Tuning a minibinder against an AMP-binding enzyme C-terminal domain

A tryptophan, with its broad indole ring, sits on a helix of this target, an AMP-binding enzyme C-terminal domain-containing protein from Bradyrhizobium. All structures and binding outcomes here are computational estimates, and none has been measured.

Target: MKGSIRRRGENVSSWEVEQVLLKHQAIAACAIYPLPSELGEDEVAAAVQLEPGQALDPVEIISHCEGKMAYFAIPRFVRIVTEMQLTENGKIRKVALREAGKTPDTWDRDAVGYKLRP

Starting binder, 68 residues: GQEEEEEEDEFFYEDEEEDEIQAYQARRLKIRQNYRRELEEYAAQGGLSPEAEAYLEAKYRREMAAVN

This is the structural model for those sequences.
Amino acid sequence: MKGSIRRRGENVSSWEVEQVLLKHQAIAACAIYPLPSELGEDEVAAAVQLEPGQALDPVEIISHCEGKMAYFAIPRFVRIVTEMQLTENGKIRKVALREAGKTPDTWDRDAVGYKLRP
Amino acid sequence: GQEEEEEEDEFFYEDEEEDEIQAYQARRLKIRQNYRRELEEYAAQGGLSPEAEAYLEAKYRREMAAVN
Repeated sequence: MKGSIRRRGENVSSWEVEQVLLKHQAIAACAIYPLPSELGEDEVAAAVQLEPGQALDPVEIISHCEGKMAYFAIPRFVRIVTEMQLTENGKIRKVALREAGKTPDTWDRDAVGYKLRP
Repeated sequence: GQEEEEEEDEFFYEDEEEDEIQAYQARRLKIRQNYRRELEEYAAQGGLSPEAEAYLEAKYRREMAAVN
């Protein structure tokens, strides 16, 4: 829940990944959070809310990250959400995202065989 | 989760960059919420003309640019 995810022995700063995502003009908001894999180890997950009228699929989101961060920080899981849940102070409720787990609308880069570009 | 509670005790300091990113996102989301509310208000009052829609979108873009 803090801003750091330990993924396979590497520390991933959620806010650094969020900064990269937020530079995409189609992304209105995003949240990086840990999501356990089938082996129980945390992976990097991204929830993304798009700007009005914009369309962006998870592959395009991954492609945007490539070359801009360490490969182990690039999200494995992506959810395109209609509306982020917010706290009373307007912050994104990352606890709710993690507690929802791997929902049916969670795209999994490994499940589709997407290979990160060298 | 239980591990998050153990690692995210509210008495520990938060990362300042994390707080800045959250505040930045909160400002952007507030602007978007207002834009959506205005669209709904126009639609509820008998229609959202192309001119009104263009006005609200231009206002949204200007407000977002001021935050970015």

Each design applies binder substitutions to the current lead, the best sequence so far. The starting binder is the first lead, and it has no reliably modelled binding position.

1. The Y24W/Y60K mutant should bind the target less avidly than the current lead. It enlarges an aromatic on the binder's first helix and replaces one on the second with a positive charge. Neither version docks convincingly, so there are no contacts to explain the drop.

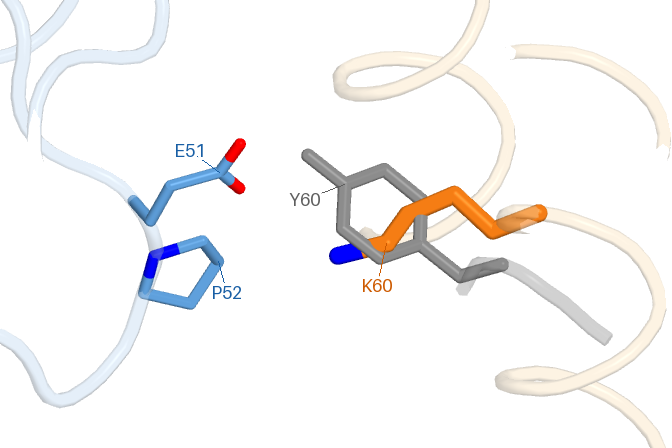
Y60K near target E51 and P52, with old side chains in gray, new ones in orange and target residues in blue. In every panel, a dashed line is a polar contact in that particular model; the discussion ignores those that don't recur across predictions.

2. E17D/Q25E/R32N vs. the current lead: predicted weaker. Together these make the first helix of an already acidic binder more negative. That may be unhelpful, but the placement is too uncertain to tell.

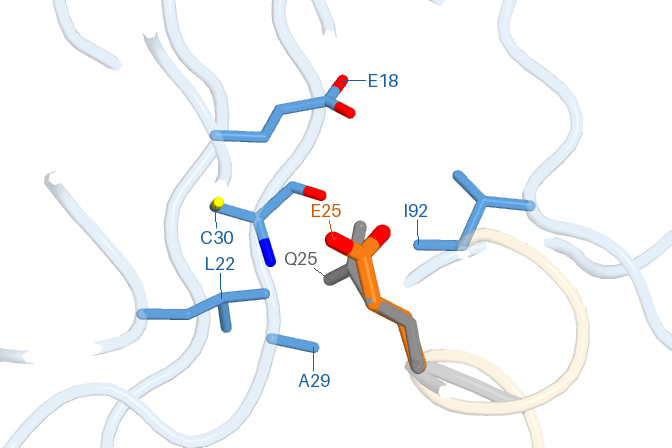
Q25E with target E18, L22, A29, C30 and I92.

3. Now, when it comes to E7L/Q22E/Y24A, predicted binding gets worse. The first helix swaps one acid for leucine, gains another and loses an aromatic ring. Again, no dependable interface emerges.

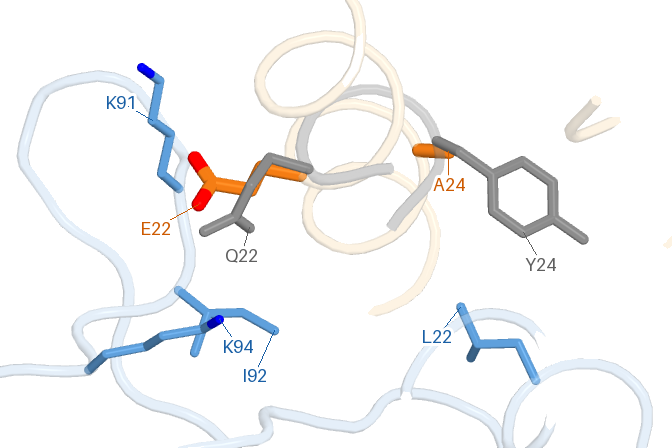
Q22E and Y24A with target L22, K91, I92 and K94.

4. E18K/A26V/L29M, compared with the current lead, is predicted to reduce affinity. A charge reversal accompanies two hydrophobic swaps on the first helix. The docking remains unresolved, and no single substitution can be blamed.

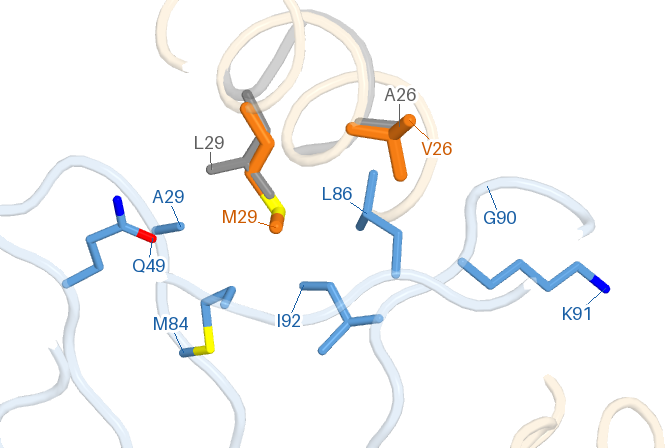
L29M and A26V with target A29, Q49, M84, L86, G90, K91 and I92.

5. Modelling suggests that, upon E4D, the binder roughly retains its affinity. The shorter acid, near the N-terminus, keeps its charge and makes no lasting target contact. The starting sequence stays in the lead.

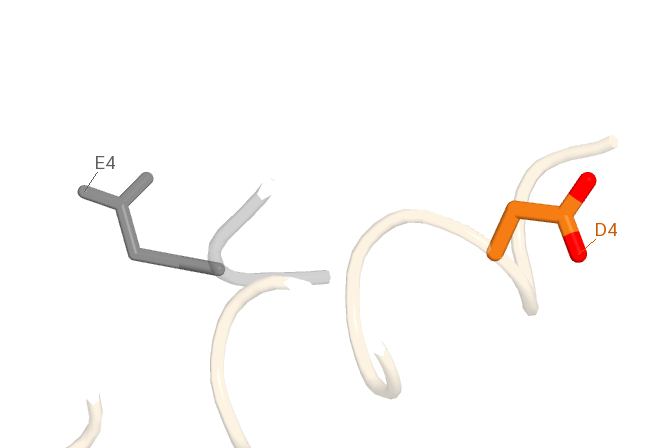
E4D, with the old binder laid onto the new pose and no target residue close enough to draw.

6. Grafting R28F/Q33K onto the current lead loosens its predicted grip. The first helix trades an arginine for an aromatic and gains a lysine further along. Without a trustworthy complex, the cause is unclear.

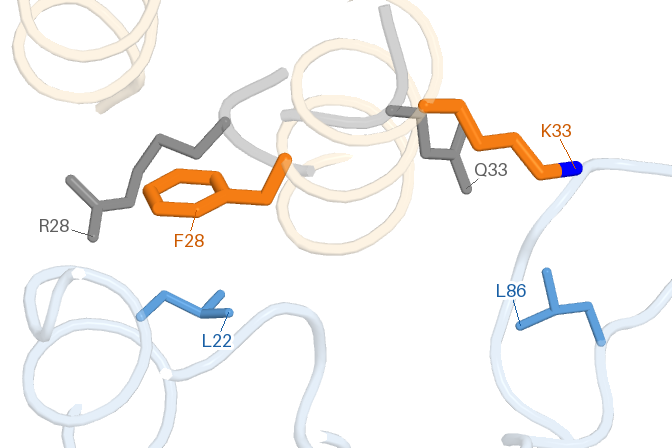
R28F and Q33K near target L22 and L86, with the old binder laid onto the new pose.

7. The E17K mutant should bind more avidly than the current lead. The binder now takes up a defined position, with K17 on its first helix lying against target W15. Lysine's long hydrocarbon stem suits an indole ring, and losing an acid may also help near the target's E18. E17K is carried forward.

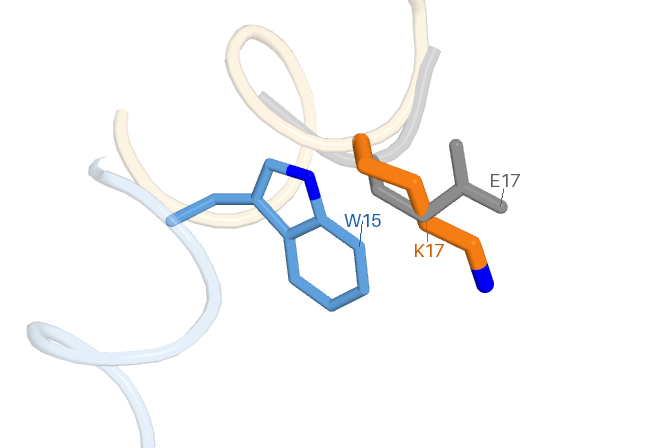
E17K beside target W15.

8. F11R/I21L/Q33R vs. the current lead: predicted weaker. In the lead, binder I21 rests on target W15, Q19 and L22, while F11 only grazes G3 and R98, and Q33 brushes L86. The mutant loses its defined placement. I21 has the most packing to lose, making it a suspect, though this design does not isolate it.

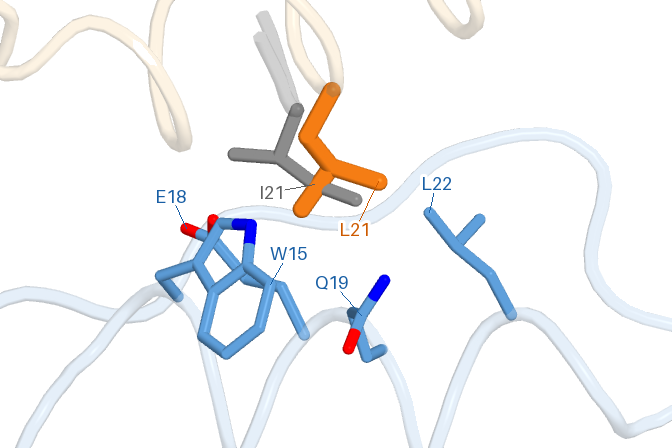
I21L with target W15, E18, Q19 and L22.

9. As for E14S/M64K, predicted binding gets better. Position 14 has no stable contact before or after. On the second helix, M64 merely skims target E51, whereas K64 packs against it and forms a salt bridge, a plausible source of the gain. Binder I21 also reaches target E18, while binder D9 and F12 leave target V95 and K94, and binder R32 loses a hydrogen bond to the target's L50 backbone. Both substitutions join the lead, with the credit unassigned.

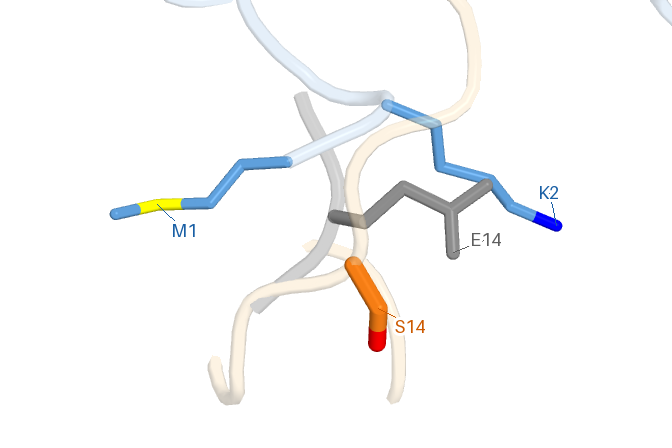
E14S near target M1 and K2.

10. E10A/F11R/I21L, compared with the current lead, is predicted to reduce affinity sharply. Positions 10 and 11 stay clear of the target, and L21 touches the same residues as I21: target W15, E18, Q19 and L22. The binder shifts, however. Its own E18 now packs on target W15 and moves away from the target's like-charged E18, but gives up a hydrogen bond to target S14 and a salt bridge to K94.

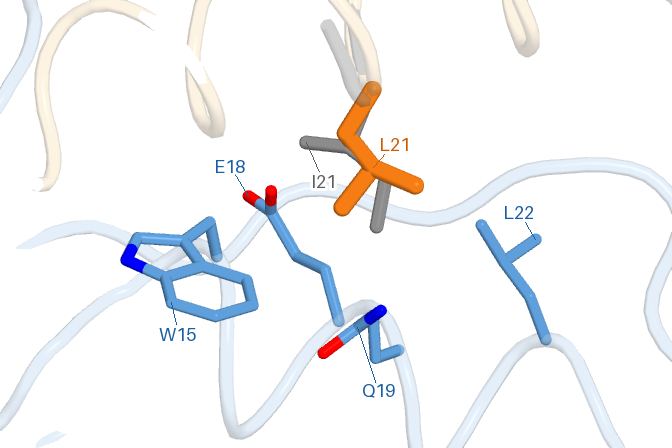
I21L alongside target W15, E18, Q19 and L22.

11. Modelling suggests that, upon E18D/I21V/Q22F, the binder loses a great deal of affinity. In the lead, binder E18 bonds to target S14, K94 and the W15 backbone, I21 covers the neighbouring helix surface, and Q22 leans on target K91. The mutant no longer docks reliably. The shorter aspartate and valine may fall short of their partners, or the bulky phenylalanine may fit poorly.

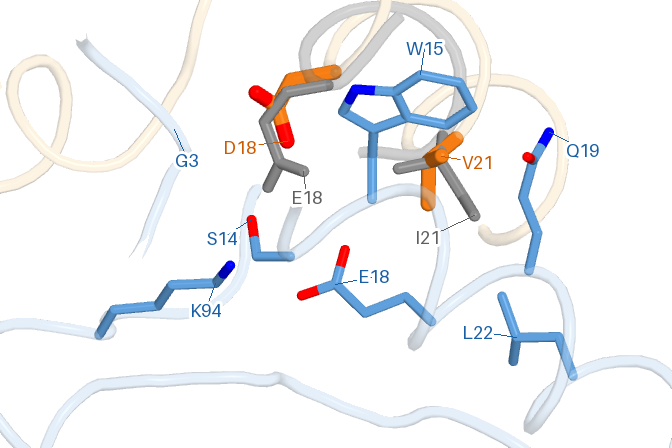
E18D and I21V with target G3, S14, W15, E18, Q19, L22 and K94.

12. Grafting E5D onto the current lead leaves its predicted grip about the same. Neither acid engages the target consistently from this end of the first helix, and the substitution is not kept.

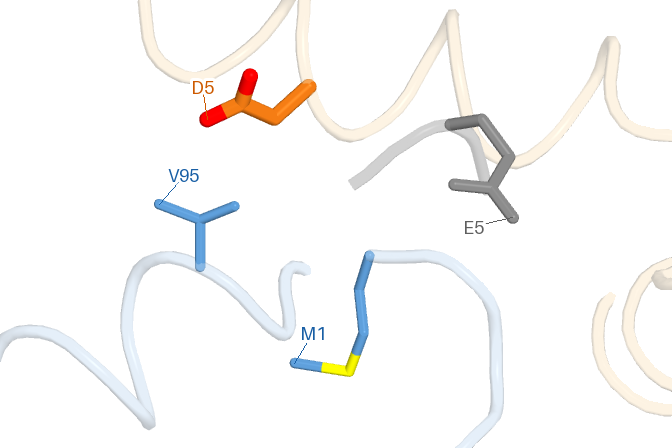
E5D near target M1 and V95, with the old binder laid onto the new pose.

13. The I21L mutant should bind far less avidly than the current lead. Leucine keeps isoleucine's target partners, but the binder shifts again, and new contacts from binder S14 to target K2 and binder D19 to target K91 do not compensate. I21L alone is therefore enough for a large predicted loss in this background. Leucine branches one carbon further from the backbone, which perhaps changes how the helix seats.

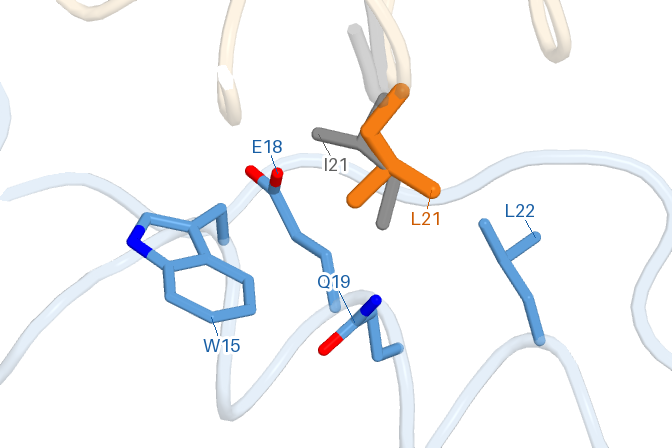
I21L against target W15, E18, Q19 and L22.

14. F11R/E18Y/R61Y vs. the current lead: predicted stronger. Binder E18 has good polar partners but sits close to the target's own E18. Y18 gives up those bonds, removes the like-charge pairing and lays its ring against target K2, G3 and W15. Binder R11 and S14 now reach target M1, and binder D15 hydrogen-bonds to the K2 backbone. Y61 lightly touches target E51 and P52, while binder I21 lets go of target E18 and L22. Better packing around the target's N-terminus and tryptophan may explain the gain, though no substitution is isolated. All three are carried forward.

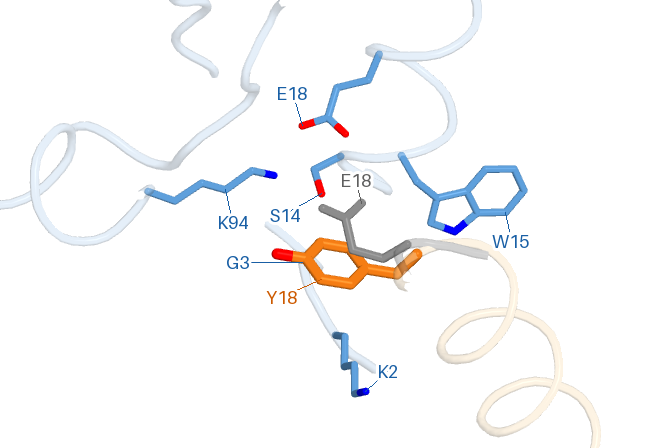
E18Y with target K2, G3, S14, W15, E18 and K94.

15. With E5D/I21L/E53A, predicted binding stays about where it was. Positions 5 and 53 remain away from the target. L21 keeps I21's contacts with target W15 and Q19 and adds E18 and L22. The earlier leucine penalty thus seems to depend on context, possibly because the binder's seating no longer relies on the polar bonds of its former E18. The lead is unchanged.

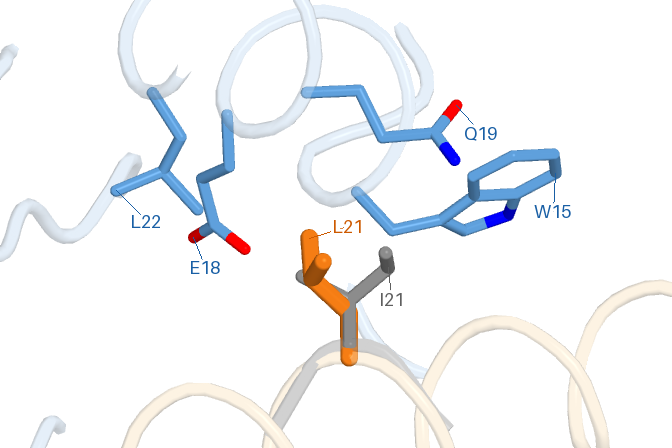
I21L next to target W15, E18, Q19 and L22.

16. K17L/R32Y, compared with the current lead, is predicted to roughly preserve affinity. L17 packs on target W15 as lysine does, suggesting that a positive charge is dispensable there. Y32 still rests on target A28 and P52 but lacks arginine's bonds to E51 and the L50 backbone. New packing of binder Y60 on target P52 may offset that. Neither substitution is kept.

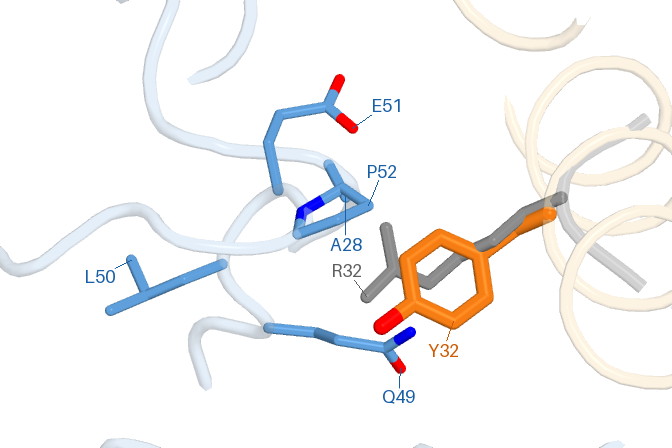
R32Y with target A28, Q49, L50, E51 and P52.

The overall best is design 14, carrying F11R, E14S, E17K, E18Y, R61Y and M64K. It is predicted to bind far better than the start, with a confidently modelled interface.

Final binder: GQEEEEEEDERFYSDEKYDEIQAYQARRLKIRQNYRRELEEYAAQGGLSPEAEAYLEAKYYREKAAVN

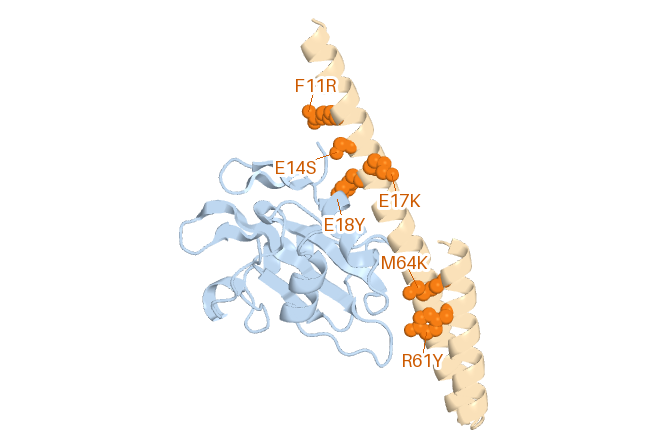
The final complex, with the target in pale blue, the binder in pale orange and side chains that differ from the start as orange spheres.

The predictions favor surrounding target W15 with nonpolar surface: lysine or leucine at binder position 17, tyrosine at 18 and isoleucine at 21. Beside these, binder R11 and S14 cover target M1, while D15 and D19 engage target K2.

Further along the modelled interface, binder Y24 and Q25 rest on target L22, R28 hydrogen-bonds to the I27 and A28 backbone, and L29 fills in against target A29 and I92, though none is tested alone. The target's acids pair with basic side chains: E51 with binder R32 and K64, and E83 with binder R36. Binder Y60 also bonds to E51, and tyrosine appears tolerable at 32.

The predictions argue against an acid at 17 and, less directly, at 18, and against shortening 18 and 21 while adding bulk at 22. Leucine at 21 is costly in one background and tolerated in another, so isoleucine is the safer choice. Swapping acids at 4 or 5 offers no predicted gain.